User: How does this 72-residue minibinder sit on its target, a DUF402 domain-containing protein from Coprococcus?

Target: MPRGKKLLNYIIEVKNMLTEYKGQIYNAEIQGNNICIWKYIPVKGFEKVVTRRGLTYYEKTVDMSEVGPFYSVTFIVFKDKMKFTVKSFLNGKIEVICDDREYAETHGLSEVEHGVWCAQKQVDYFDKIQLIKSIENSDEKESKELSVNEFIEAWRIYVKEVGI

Starting design: MKKYRGNRIFTREQIINAIHIASMFYGVSEEEAEEAYEEVEESGLDEMSEEELEEYFPDIIEQLMEVLDSIQ

Folding the sequences together gives this model.
Amino acid sequence: MPRGKKLLNYIIEVKNMLTEYKGQIYNAEIQGNNICIWKYIPVKGFEKVVTRRGLTYYEKTVDMSEVGPFYSVTFIVFKDKMKFTVKSFLNGKIEVICDDREYAETHGLSEVEHGVWCAQKQVDYFDKIQLIKSIENSDEKESKELSVNEFIEAWRIYVKEVGI
Amino acid sequence: MKKYRGNRIFTREQIINAIHIASMFYGVSEEEAEEAYEEVEESGLDEMSEEELEEYFPDIIEQLMEVLDSIQ
């Protein structure tokens, strides 16, 4: 029984969409009639930007006709009748966010802010893992059930597409 | 036994980006990331060795090196 609506309250719903440009995936943001795409590593032909805090990224403004559909990616894990959004993954452990007080109190989860609990579990604790791809301006979502090994690879790819 | 090589040097730019990416994907909290950013600034260093990274950021060193290994 899906409970996904409540799980999204803690996840930063950052407007960092993804798109494809010339065979590569980039972070993307619509800016009027144009698209700003970027990565956090150098890309040939992209302009270096340094934020006030010193965060560096490399961006390019391109025409909307040069990019693919805009989409976001979410990983969902299931345990029993509950589902959780994957917040992080490292060394075989998934950190999840829970917004169900009854579940969190029953299982001794740590409250990280009001109404939001976190837990860290080995990846094989969960019954099912899903990758959800949400297309911008569409009600349709693409979903794929992943094995543990498929999740590990998908997470690695996701980190490279969004962060590096 | 040493997971991190003592001869690699990372620039301040690389370190700040690694903190950000670790907070996005590897379980470094927003509070931990802010403390780390402040520590980088207070250090006054333009670069850090692997040993210095472990000395300055012992609680998040695994997460930082996961990112830094990916970009070098």

Model: The structures and binding effects here are computed, so experiments might show something different.

The binder's first helix supplies much of the interface. Its E13 forms a salt bridge with target K48 and a hydrogen bond with target Y58, while its N17 hydrogen-bonds to the target backbone at Y40 and T56. Binder F25 lies against target W155, Y158, V159, V162 and G163, and its backbone bonds to that of target F89. Binder E34 and Y37, in helix 2, meet target R53. Binder Y26 and helix 4 gather around target L90.

User: Is binding better after H20→Y, or not?

Model: No, it's predicted to be worse. Tyrosine rests against target Y40 and L55 just as histidine does, while binder F25 loses contact with target G163. That loss may contribute. The starting design remains the parent sequence.

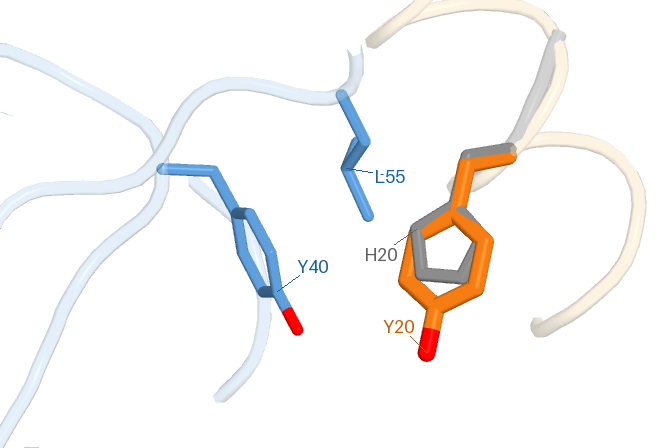
H20→Y beside target Y40 and L55, with the old side chain gray, the new one orange and target residues blue. Dashes in these pictures mark polar contacts in a single prediction; the text counts only contacts that most of the models share.

User: Does F25→P + G27→V + Q63→D tend to improve or spoil binding?

Model: It's predicted to spoil it badly, and the variant has no reliable placement. In the parent sequence, binder G27 grazes target S88 and E95, and binder Q63 touches target L90. Proline at 25 removes an aromatic ring and a backbone NH and can distort the helix, making it a plausible cause, though the mutations aren't separated.

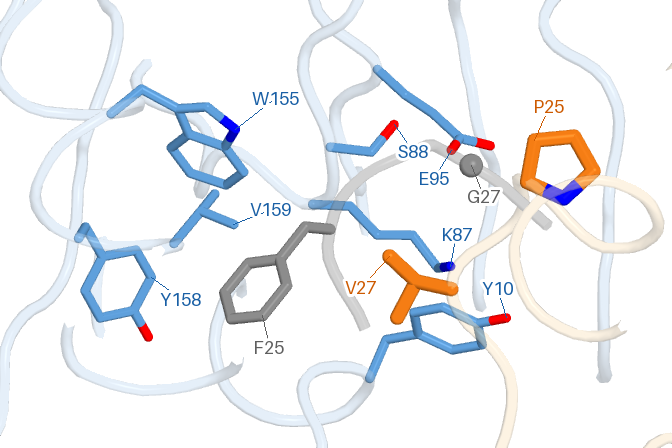
F25→P + G27→V overlaid on the earlier pose, near target S88, E95, W155 and Y158.

User: Does E13→S + I16→E + F25→W lose or gain affinity relative to the parent sequence?

Model: It loses a great deal of predicted affinity, with no dependable binding position. Serine cannot keep the salt bridge to target K48, glutamate puts charge where isoleucine meets target G54 and L55, and tryptophan may be too bulky. Any of these could matter.

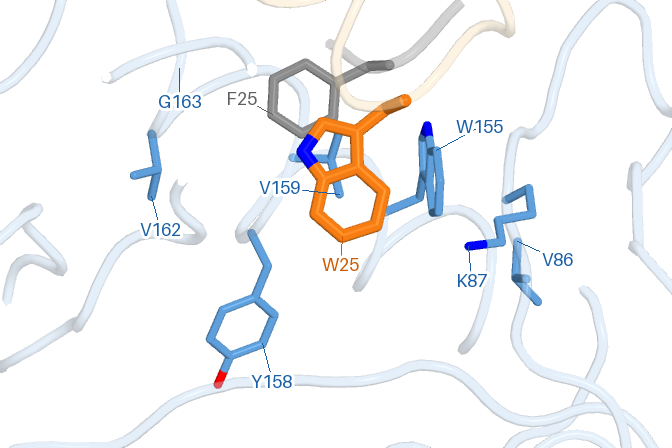
F25→W among target W155, Y158, V159 and V162.

User: Is binding better after H20→Y + A33→K + S70→A?

Model: Better, yes, in the prediction, and this becomes the parent sequence. Binder Y20 keeps histidine's contacts with target Y40 and L55. Position 33, in helix 2, has no stable target contact either way, and position 70, in helix 4, still only brushes target I164. H20→Y alone is worse, so the accompanying mutations appear to matter, but the contacts don't show how.

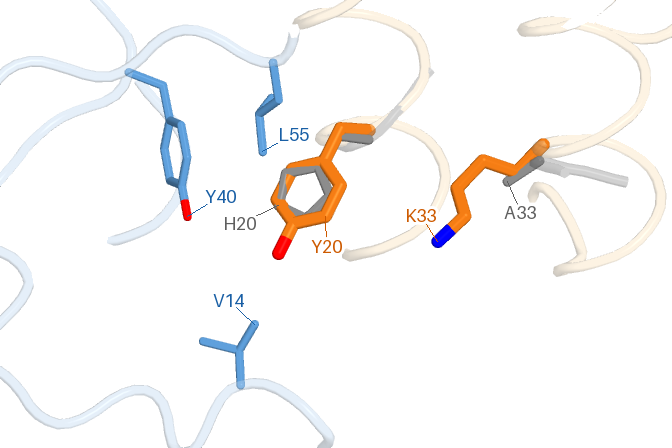
H20→Y + A33→K with target V14, Y40 and L55.

User: Does E34→Q improve or spoil binding?

Model: It spoils predicted binding severely. Glutamine is similar in size but neutral, and it trades the salt bridge with target R53 for contact with target N9. The binder shifts. Despite some new contacts, its N17 and F25 lose their hydrogen bonds to target Y40 and F89, respectively. This suggests that the charge at 34 helps hold the whole binder in position.

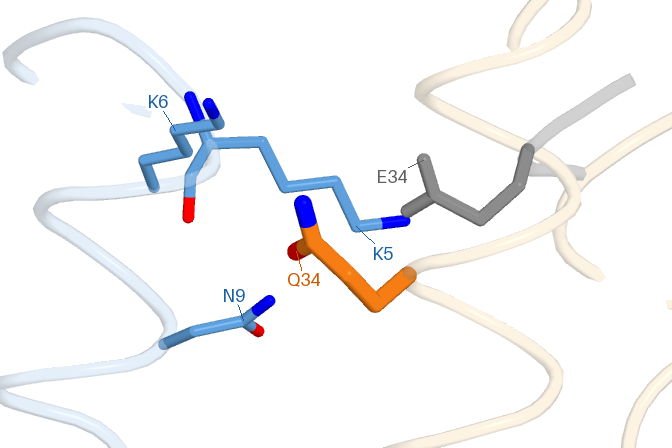
E34→Q near target K5, K6 and N9, with the old binder overlaid on the new pose.

User: Does E34→Q + E62→W + I71→V lose or gain affinity?

Model: It's expected to lose heavily, and its placement is uncertain. In the parent sequence, binder E62 touches target L90 and hydrogen-bonds to target N91, while binder I71 meets target I164. E34→Q is already damaging alone, so these helix 4 mutations can't be judged separately.

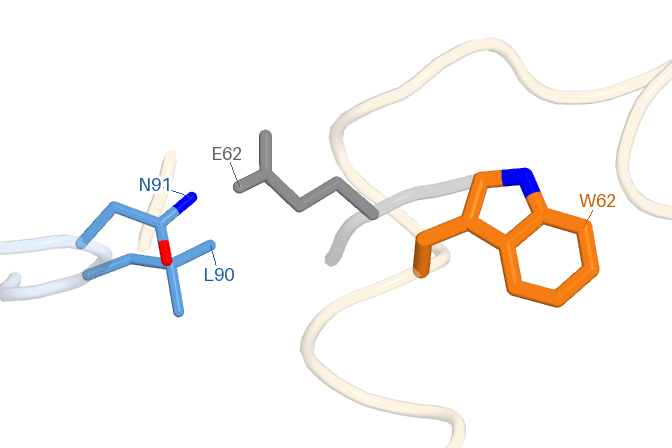
E62→W overlaid on the earlier pose, beside target L90 and N91.

User: Is binding better after M24→K + E34→D + E62→K, or not?

Model: No, it's predicted to be far worse. Binder M24, in helix 1, lightly touches target Y40, K87 and G163, whereas lysine hydrogen-bonds to target N16. Binder D34 keeps the salt bridge to target R53. Binder K62 leaves target L90 and only skims target N91. The losses at 62 or the charge at 24 could be responsible, and the shorter acid at 34 isn't ruled out.

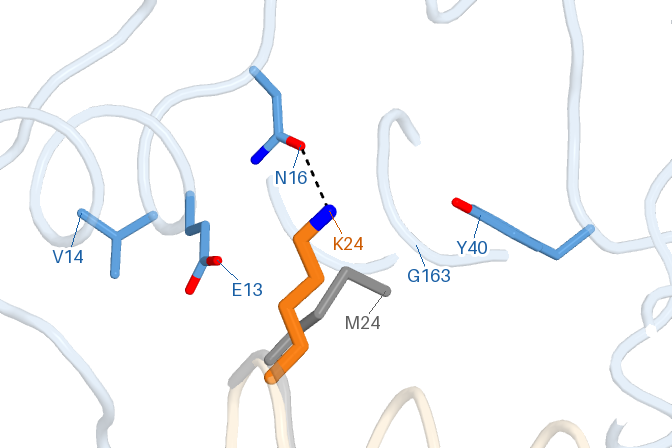
M24→K with target N16, Y40 and G163.

User: Does F25→L tend to improve or spoil binding?

Model: It's predicted to spoil it greatly, leaving no trustworthy pose. Leucine is hydrophobic and suits a helix, so those properties seem insufficient. The broad, flat phenylalanine ring probably fills the site beside target W155, Y158 and V159 more completely.

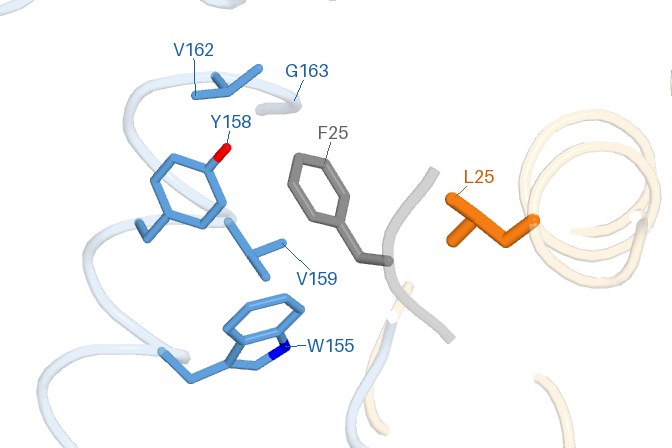
F25→L overlaid on the earlier pose, among target W155, Y158, V159 and V162.

User: Does M24→W lose or gain affinity?

Model: It loses much of its computed affinity, and no clear binding arrangement emerges. Methionine makes only light contact with target Y40, K87 and G163, but that needn't mean there is spare room. A large, rigid ring may not fit where a flexible chain does.

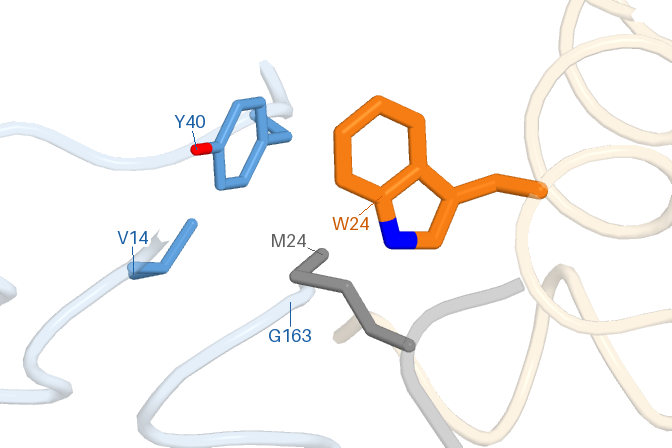
M24→W overlaid on the earlier pose, near target V14, Y40 and G163.

User: Is binding better after Y37→L?

Model: Yes, predicted binding is better, and L37 joins the parent sequence. Leucine lies against target R53 as tyrosine does, and binder E41 gains a salt bridge to that arginine, although binder Y20 loses contact with target Y40. The smaller side chain may let the arginine reach more of helix 2's negative charge.

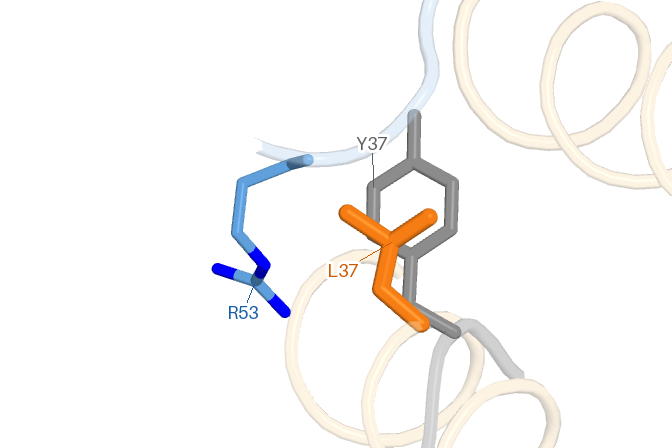
Y37→L beside target R53.

User: Does Y26→H improve or spoil binding?

Model: It sharply spoils modelled binding. This loop tyrosine leans on target L90, whereas histidine finds no lasting contact. The pose moves, and the losses include binder E62's hydrogen bond to target N91 and binder F25's contact with target G163. The smaller, more polar ring probably covers the leucine poorly.

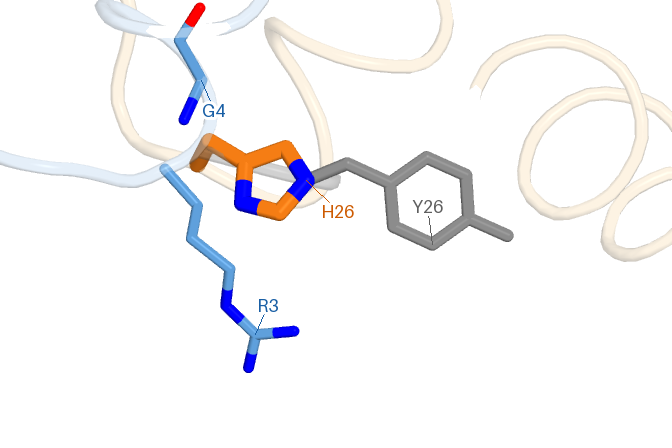
Y26→H near target R3 and G4, with the old binder overlaid on the new pose.

User: Does E38→D + S43→T + D46→E lose or gain affinity?

Model: It gains predicted affinity, and all three mutations carry forward. Binder E38, in helix 2, hardly reaches target R53, but the shorter aspartate forms a salt bridge with it. Binder positions 43 and 46 have no persistent target contact before or after. A better-placed carboxylate is the likeliest explanation, though no variant isolates it.

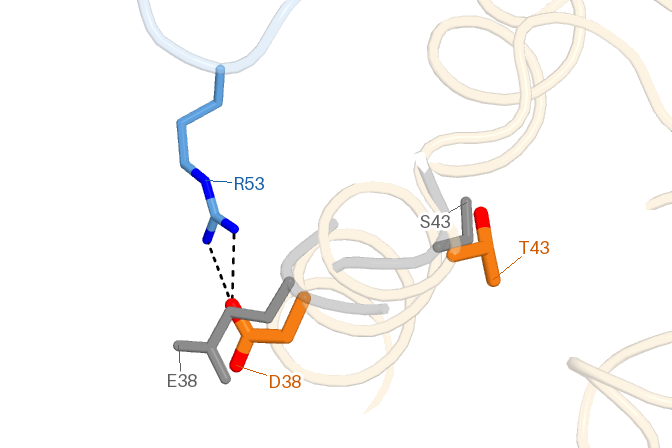
E38→D + S43→T with target R53.

User: Is binding better after E13→D + F25→R + Y26→K, or not?

Model: No, it's computed to be far worse, with no convincing pose. Charged side chains replace the rings that cover target W155, V159 and L90, probably a poor match for that nonpolar surface. Shortening binder E13 could also strain its bonds to target K48 and Y58.

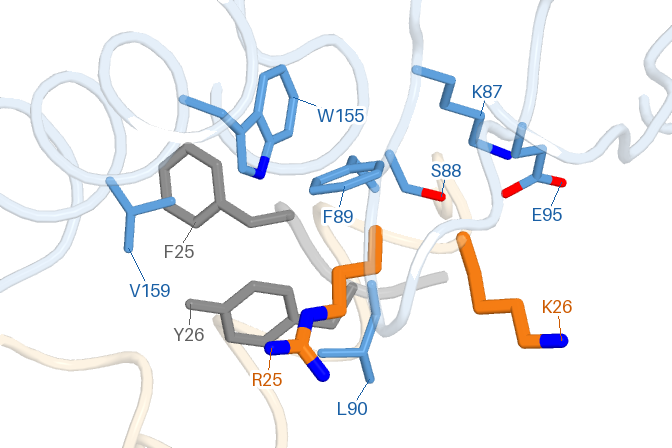
F25→R + Y26→K overlaid on the earlier pose, near target F89, L90, W155 and V159.

User: Does E34→I + E62→L + E66→S improve or spoil binding?

Model: It's expected to spoil it badly. Binder I34 only grazes target R53 and cannot form the salt bridge. Binder positions 62 and 66 both leave target L90, and the hydrogen bond to target N91 disappears. New contacts, such as binder I60 against target L90, apparently don't compensate.

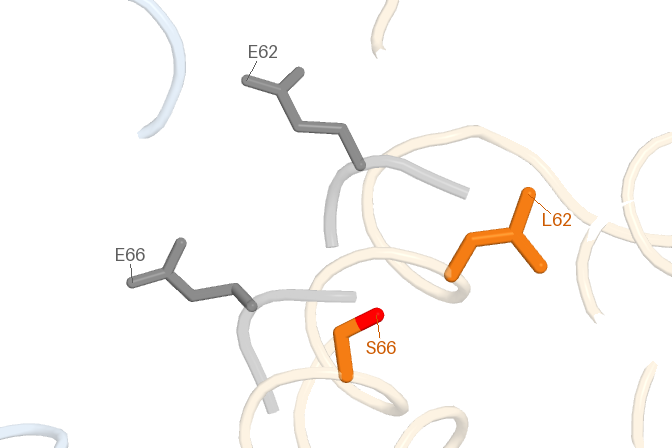
E62→L + E66→S with the old binder overlaid on the new pose and no target residue close enough to draw.

User: Does F25→I + E41→K + Q63→V lose or gain affinity?

Model: Predicted affinity falls steeply, and the binder can't be placed reliably. Isoleucine removes the ring at 25, lysine reverses a charge paired with target R53, and valine, a weaker helix former, replaces a glutamine touching target L90. The F25→L result suggests that losing the ring could be enough.

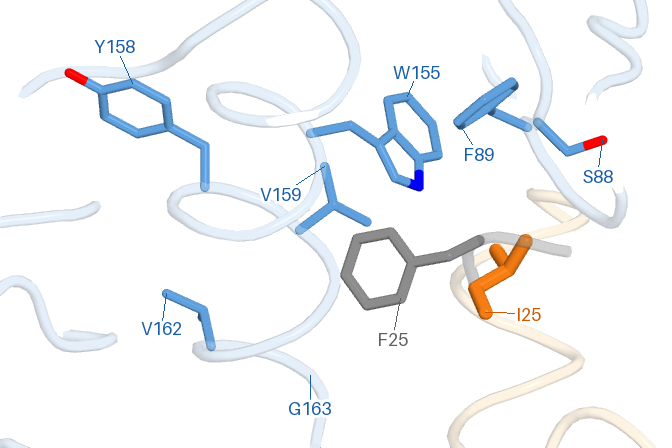
F25→I among target F89, W155, Y158 and V159.

User: Is binding better after E51→A?

Model: Not better; the prediction is about unchanged, so the parent sequence keeps E51. Neither side chain at this helix 3 position makes sustained contact with the target, which fits the result.

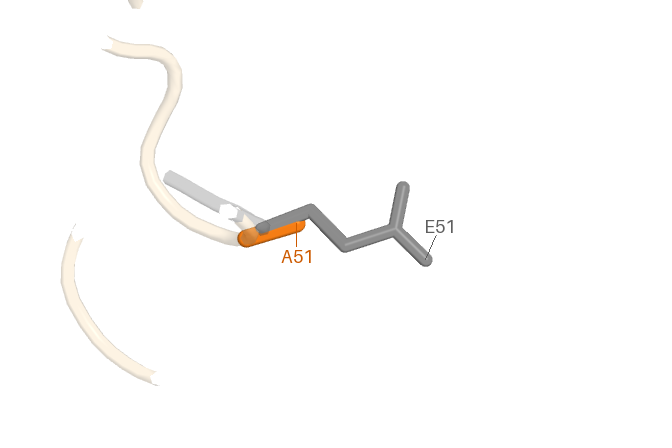
E51→A, with no target residue close enough to draw.

User: Which design comes out best overall?

Model: The one carrying H20→Y + A33→K + Y37→L + E38→D + S43→T + D46→E + S70→A. It is predicted to bind far better than the start, and its interface is modelled with confidence.

Final design: MKKYRGNRIFTREQIINAIYIASMFYGVSEEEKEEALDEVEETGLEEMSEEELEEYFPDIIEQLMEVLDAIQ

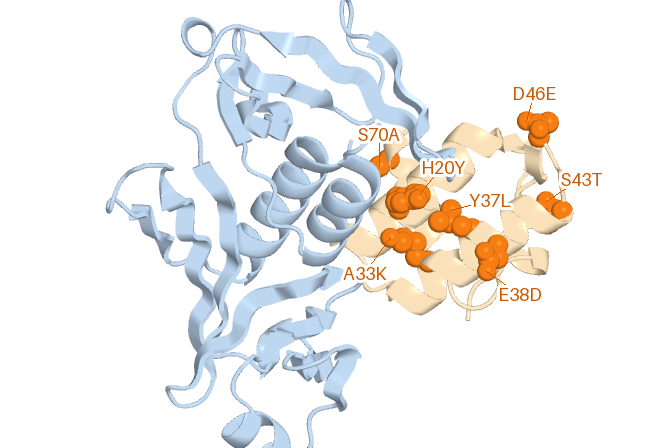
The whole final complex, with the target pale blue, the binder pale orange and side chains that differ from the start as orange spheres.

User: What does this target want from a binder?

Model: The predictions favor phenylalanine at binder position 25, against the target's W155 to G163 stretch, and tyrosine at 26, over target L90 and V159. Around target R53, they favor acidic side chains at binder positions 34, 38 and 41, with leucine preferred to tyrosine at 37.

The best design also keeps polar bonds from its E13, N17 and E62, and packing from its I16, Y20, I21, M24, Q63, E66 and I71, although the individual value of most of these is untested.

The predictions argue against leucine at 25, histidine at 26, tryptophan at 24 and neutral glutamine at 34. Each alone is very costly, and every variant that replaces binder F25 or removes the charge at 34 is predicted to bind far worse.